Interviewer: A glutamate sits on a strand of our target, a BLUF domain-containing protein from Pseudomonadota, and two loops of a nanobody meet over it.

The target reads: MNLSPALYEVLYVSTIAPEQPLSVVAEIAGSARQVNVELDVTGLLIFDGQRFCQQLEGPQKAVLKLIERIRNDPRHINIEVLHHGPLAGRRFQHFSLAFSTVEDVEALARMELLDGEAAIAAFEAVRGELVL

The starting nanobody reads: QVQLQESGGGLVQPGGSLRLSCAASGFTFSNHVMSWVRQAPGEGREWVSSISSSGSYTYYADSVKGRFTIARDNVKNTLYLLMDSLKSDDTAVYYCAKRASFIIPGGPYYYWGQGTQVTVSS

This is the structural model for those sequences.
């Protein structure tokens, strides 16, 4: 019987740092895709013109190492980890990183104030509205 | 290290008002969401309200909406909870809360202060 790797997920919201050009968003998405492949991480990155929201999933050690790098990245501020925990199965199996923009700046602002299961539910609601 | 110190609790009659304060240090207060959480005797913790880093967005539990107001002063590094129309159900220890900066699997999502007691009785 094969043991599946323990999966872990992290959900965070942050704000693009002041005076960063919008081109930084494409740079983050591009580099994150490569790093994610190397670490067996999958997930979704959302940007609304002001805030980022990202869900990361994969091997626990890799996810925890990656979120610490992300937390220390000076290209964003006001980082809030809304949820972290074990994950029974990946939410995203066909992408190293799905990326999307959204028009509703209120959705991520409201999500930033949520935790745990409520935060995941809000994330899934936003995900369901995306064309990926 | 995160330090949160609540004050302003006390004994009030139903319909009364209180203003809670939380002095924060050990982190950049203006960069973080802050929350109030309460715990009544013999019960689990109940989230009360949260406020965004700038103060532009607030969110309230249904049980307190319209009666409580969360606010922050980013110059003084202080979080507030203005409580009006207090009911006996509001009797609890009130905690100021900040999300944990480090992720420890199985670890807490929040740092808490010592709490301040609010007692509403006739």
């Amino acid at each position: 019987m094969n043991l599946s790797p323990a999966l872990y997920e992290v959900l965070y919201v942050s704000t693009i740092a002041p005076e960063q050009p919008l081109s930084v968003v494409a740079e983050i998405a591009g580099s994150a895709r490569q790093v994610n492949v190397e670490l067996d991480v999958t997930g979704l990155l959302i940007f609304d013109g002001q805030r980022f929201c990202q869900q990361l999933e994969g091997p626990q050690k890799a996810v925890l190492k990656l979120i610490e790098r992300i937390r220390n990245d000076p290209r964003h501020i006001n980082i809030e980890v809304l949820h972290h925990g074990p994950l029974a199965g990946r939410r995203f199996q066909h992408f190293s990183l799905a990326f999307s923009t959204v028009e509703d700046v209120e959705a991520l602002a409201r999500m930033e104030l949520l935790d745990g299961e409520a935060a995941i539910a809000a994330f899934e609601a936003v995900r369901g509205e995306l064309v990926l | 290290q995160v330090q949160l110190q609540e004050s302003g609790g006390g004994l009030v009659q139903p319909g009364g008002s209180l203003r809670l304060s939380c002095a924060a240090s050990g982190f950049t207060f203006s960069n973080h969401v802050m929350s109030w959480v309460r715990q009544a005797p013999g019960e689990g913790r109940e989230w009360v309200s949260s406020i965004s880093s700038s103060g532009s967005y607030t969110y309230y539990a249904d049980s307190v909406k319209g009666r409580f107001t969360i606010a922050r002063d980013n110059v003084k590094n202080t979080l507030y909870l203005l409580m009006d129309s207090l009911k006996s159900d509001d009797t609890a220890v009130y905690y100021c809360a900040k999300r944990a900066s480090f992720i420890i699997p199985g670890g807490p999502y929040y740092y808490w202060g010592q709490g301040t007691q609010v007692t509403v009785s006739s």

How do they fit together?

Designer: Nothing here has been assayed, so structures and binding effects alike are model predictions. Numbering is sequential along each chain, not by an antibody scheme. That glutamate, target E80, meets binder V33 in CDR1 and R99 in CDR3. CDR2 rests against target A109 and L113, while binder I103 sits among target V10, L64, I67, V81 and H84.

Interviewer: Good or bad for binding: V33->T in CDR1 with S52->Y in CDR2?

Designer: Very bad, by prediction. Binder V33 lies against target E80, E112 and L113, while S52 only grazes the last two. The variant has no reliable placement, so contacts cannot separate the changes.

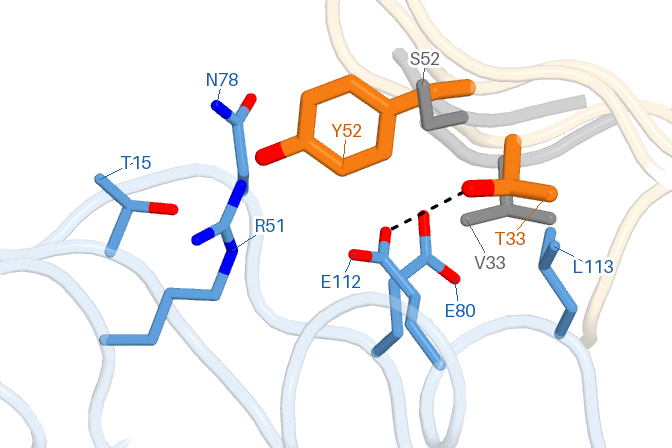
V33->T and S52->Y, with old side chains gray, new ones orange, and target residues including E80, E112 and L113 blue. The close-ups each come from a single predicted structure, whose polar contacts are dashed; the discussion ignores those that don't recur across predictions.

Interviewer: Is binding lost with S50->R and Y57->H, both in CDR2?

Designer: No, a gain is predicted. R50 keeps serine's contact with target L113, hydrogen-bonds to its backbone and forms a salt bridge with target D115. H57 stays against target A109 and adds a hydrogen bond to E106. Both plausibly suit this acidic surface, and the variant becomes the parent sequence.

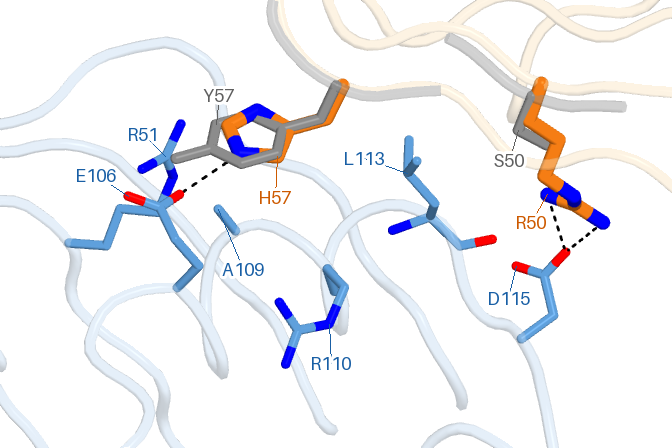
S50->R and Y57->H with target E106, A109, L113 and D115.

Interviewer: With R50->S and, in CDR3, P105->G, does the variant hold on as well as before?

Designer: No, it is expected to hold on far less well, and its position is uncertain. It gives up the arginine that pairs with target D115 and the proline ring against target Y8 and L64. Glycine may also loosen the loop.

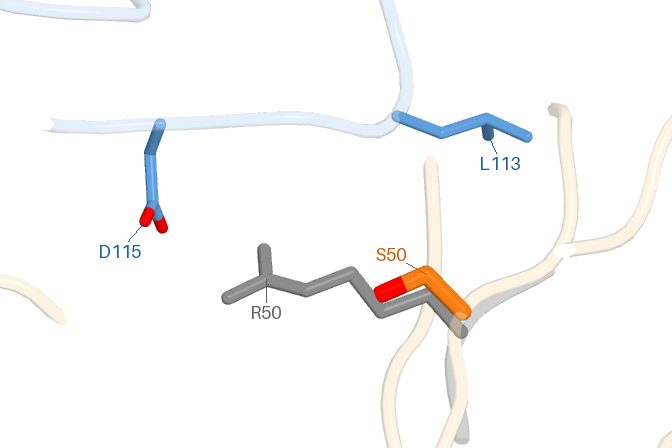
R50->S with target L113 and D115.

Interviewer: How does N31->Q in CDR1 look for binding?

Designer: Promising: predicted binding improves. Asparagine only brushes target N78 and E80, whereas glutamine settles against target I77, probably because its extra methylene adds reach. Q31 joins the parent sequence.

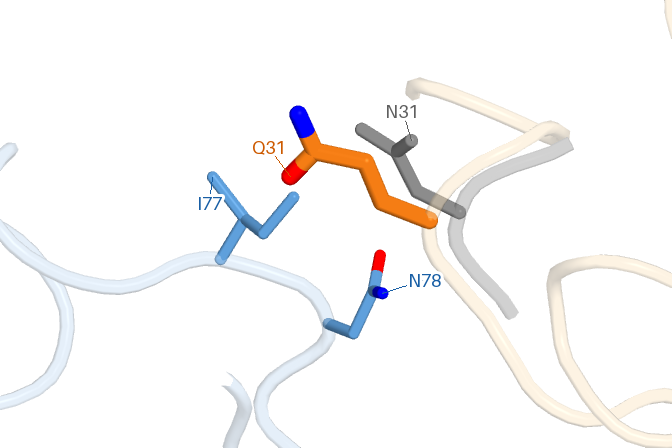
N31->Q with target I77 and N78.

Interviewer: Is Q31->H, with S101->L and F102->Y in CDR3, likely to gain or lose affinity?

Designer: It is predicted to lose affinity. H31 leaves target I77, and L101 only skims target R71, where serine sat closely. Y102 keeps target E68 and adds R71, and binder Y59 gains target L113, but these apparently do not compensate.

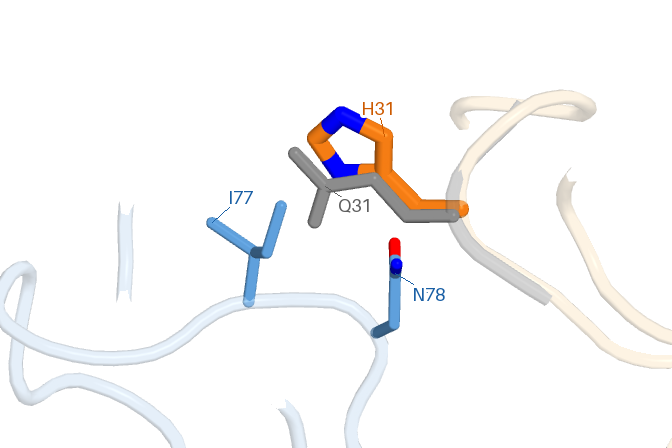
Q31->H with target I77 and N78.

Interviewer: Is V33->N good or bad for binding?

Designer: Very bad, in the model. Asparagine keeps the backbone hydrogen bond to target E80 and adds a bond to the backbone of E112, but valine's packing against E112 and L113 disappears. Binder Q31 also loses target I77. A polar bond seems a poor exchange for that nonpolar fit.

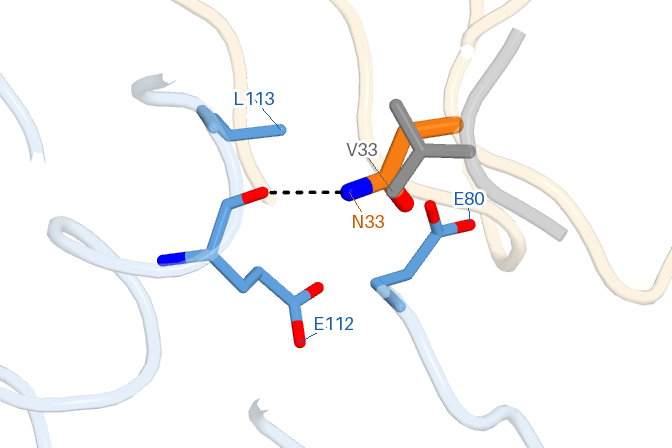
V33->N with target E80, E112 and L113.

Interviewer: Is binding lost when V33->N comes with T58->L in CDR2 and Y109->T in CDR3?

Designer: Yes, predicted binding declines steeply. N33 retains only target E80, and T109 loses tyrosine's packing and hydrogen bond with target H84. Binder position 58 hardly reaches target L113 either way, and Q31 again leaves target I77.

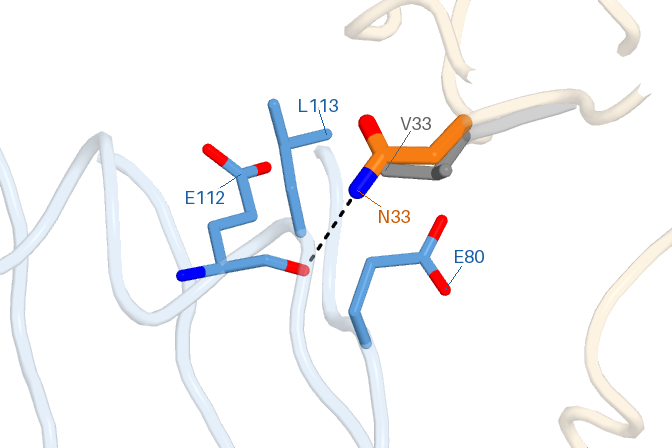
V33->N beside target E80, E112 and L113.

Interviewer: Does the Q31->Y variant still hold the target as well?

Designer: No, it is modelled to hold on less well. Like asparagine and histidine, tyrosine only grazes target N78 and E80 and misses I77. Glutamine's flexible reach seems more useful than bulk.

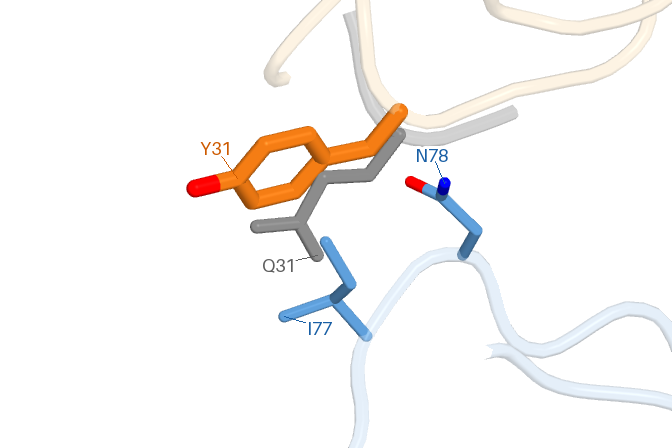
Q31->Y with target I77 and N78.

Interviewer: How do R50->S and H57->Y look together?

Designer: Poor; computed binding deteriorates. S50 still touches target L113 but cannot pair with D115, and binder Q31 loses target I77, though Y59 gains target L114. Y57 keeps the hydrogen bond to target E106, which hints that the salt bridge matters more, although neither change is isolated.

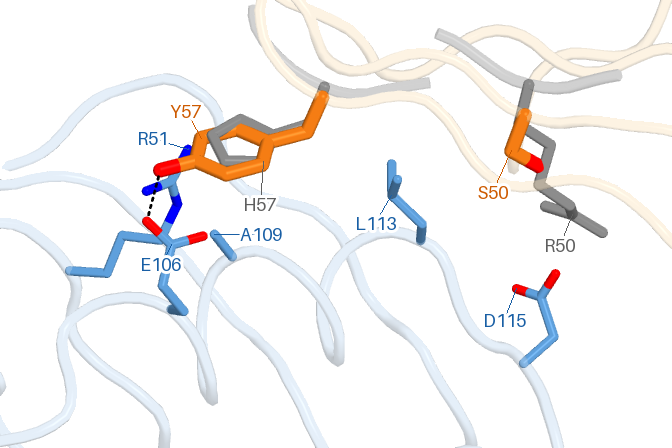
R50->S and H57->Y with target E106, A109, L113 and D115.

Interviewer: Would you expect affinity to rise or fall with S53->E in CDR2, plus F102->P and Y110->V in CDR3?

Designer: It is expected to fall sharply, and no dependable arrangement emerges. In the parent sequence, S53 and Y110 hydrogen-bond to target N78 and D115 respectively, and F102 lies against target E68. Disrupted bonds or a loop bent by proline could be responsible.

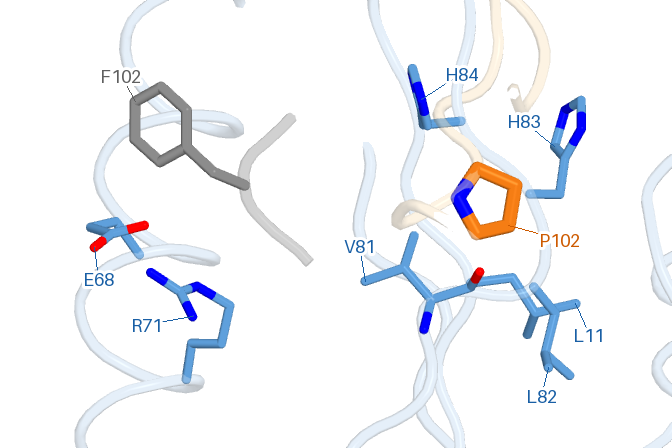
F102->P laid onto the parent's pose, with target E68, R71 and V81.

Interviewer: Good or bad for binding: F102->R, P105->L and Y109->N, all in CDR3?

Designer: Good, the model says. Where phenylalanine simply touched target E68, R102 forms a salt bridge, though it also lies against the like-charged target R71. L105 keeps target Y8 and L64 but drops Q60. N109 hydrogen-bonds to target H84, replacing tyrosine's packing and bond to its backbone. The charge pair may help, but the credit belongs to the set, and all three enter the parent sequence.

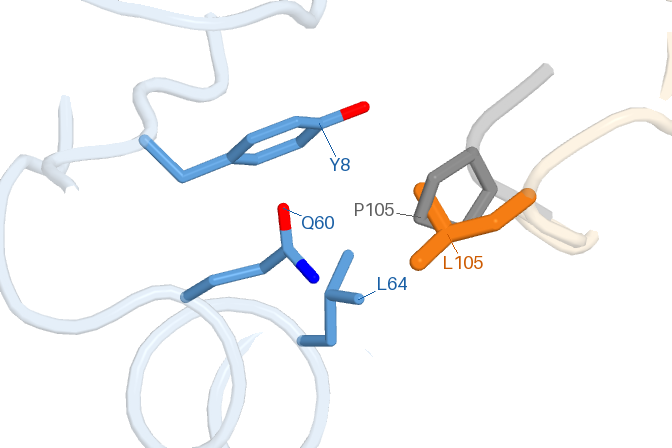
P105->L with target Y8, Q60 and L64.

Interviewer: Is binding lost with S101->E?

Designer: No, it is predicted to be preserved. Serine now only brushes target R71 and V81, while glutamate forms a salt bridge with R71. The cost of shedding water may offset that attraction. The parent sequence keeps S101.

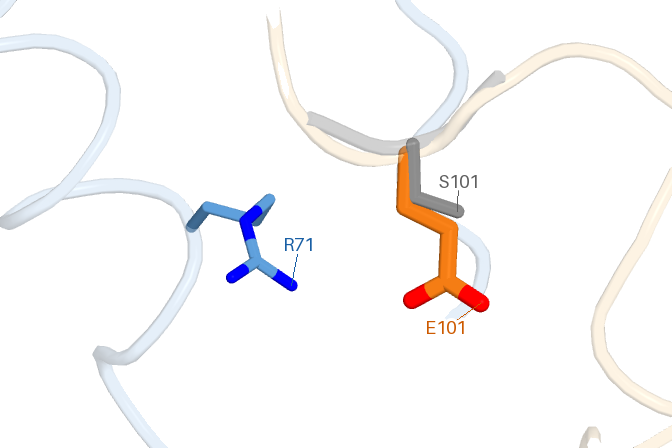
S101->E with target R71.

Interviewer: Does the S53->N variant hold on as well as before?

Designer: Yes, about as well, by prediction. Both residues hydrogen-bond to target N78, and asparagine's added packing there brings no evident benefit. S53 stays.

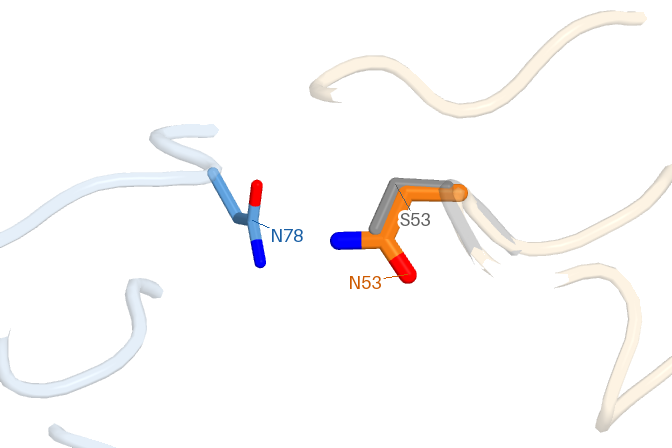
S53->N with target N78.

Interviewer: How do R99->V, N109->T and Y110->G in CDR3 look?

Designer: Very poor; modelled binding deteriorates greatly, with no trustworthy placement. In the parent sequence, R99 forms salt bridges with target E80 and D115 and hydrogen-bonds to the backbones of E112 and L114. Valine's side chain can do none of that, but the partners of target H84 and D115 at binder 109 and 110 change too.

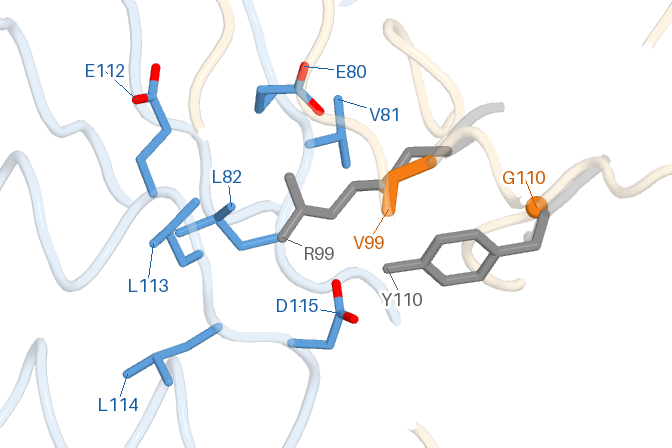
R99->V and Y110->G laid onto the parent's pose, with target E80, E112, L114 and D115.

Interviewer: Is R99->H alone likely to gain or lose affinity?

Designer: A large loss is predicted, and the model cannot settle on a complex. Histidine is shorter and mostly neutral, so it probably cannot span the two acids and the backbone oxygens that arginine links.

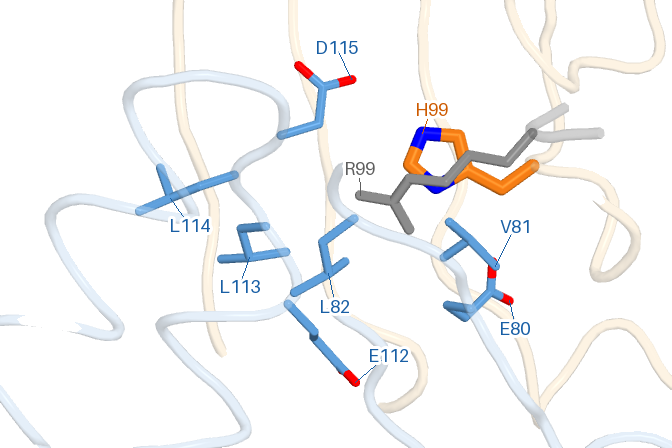
R99->H with target E80, E112, L114 and D115.

Interviewer: Good or bad: I51->P in CDR2 with R99->L and I103->L?

Designer: Very bad for predicted binding, with the geometry unresolved. Leucine at 99 removes arginine's charge. Binder I51 scarcely meets target L113, but proline could distort its strand, and L103 may fit the hydrophobic patch differently. Their separate effects are unknown.

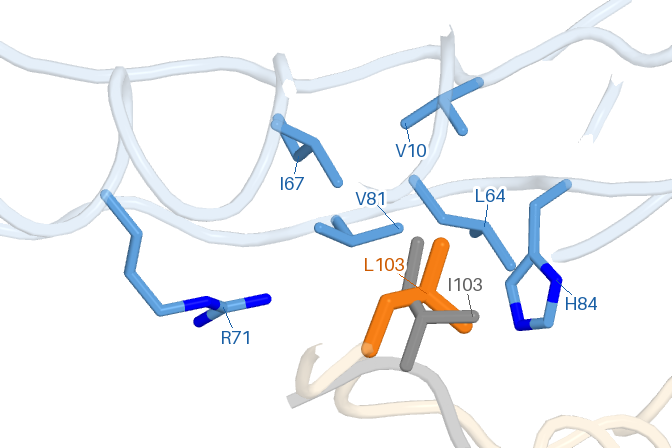
I103->L with target V10, L64, I67, V81 and H84.

Interviewer: Which design comes out best overall?

Designer: The one carrying N31->Q, S50->R, Y57->H, F102->R, P105->L and Y109->N. It is predicted to bind far better than the start, with a confidently modelled interface.

Its sequence is: QVQLQESGGGLVQPGGSLRLSCAASGFTFSQHVMSWVRQAPGEGREWVSRISSSGSHTYYADSVKGRFTIARDNVKNTLYLLMDSLKSDDTAVYYCAKRASRIILGGPNYYWGQGTQVTVSS

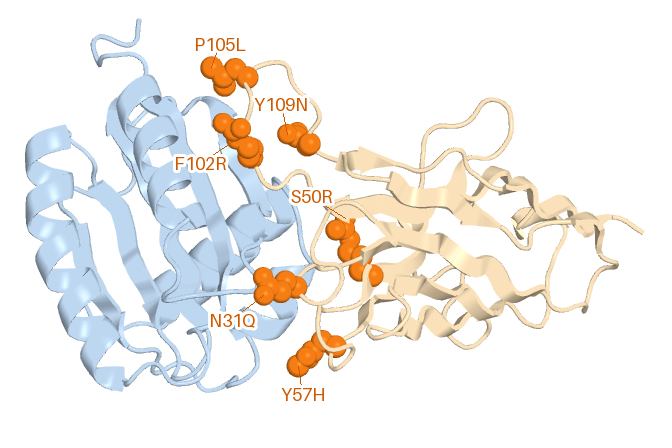
The whole final complex, with the target pale blue, the binder pale orange and side chains that differ from the start as orange spheres.

Interviewer: So what does this target want from a binder?

Designer: The predictions favor arginines facing its acids: above all binder R99 between target E80 and D115, with R50 at D115 and R102 at E68 supported by combined changes. They favor compact, nonpolar V33 against target E112 and L113, and flexible Q31 reaching target I77. The best design also covers the patch around target L64 with hydrophobic I103 and L105, while S53, H57, N109 and Y110 hydrogen-bond to target N78, E106, H84 and D115 respectively, though their individual worth is less certain.

The predictions discourage shorter, neutral residues at binder 99, polar ones at 33 and rings at 31. An extra contact alone, as at binder 53 or 101, need not improve predicted binding.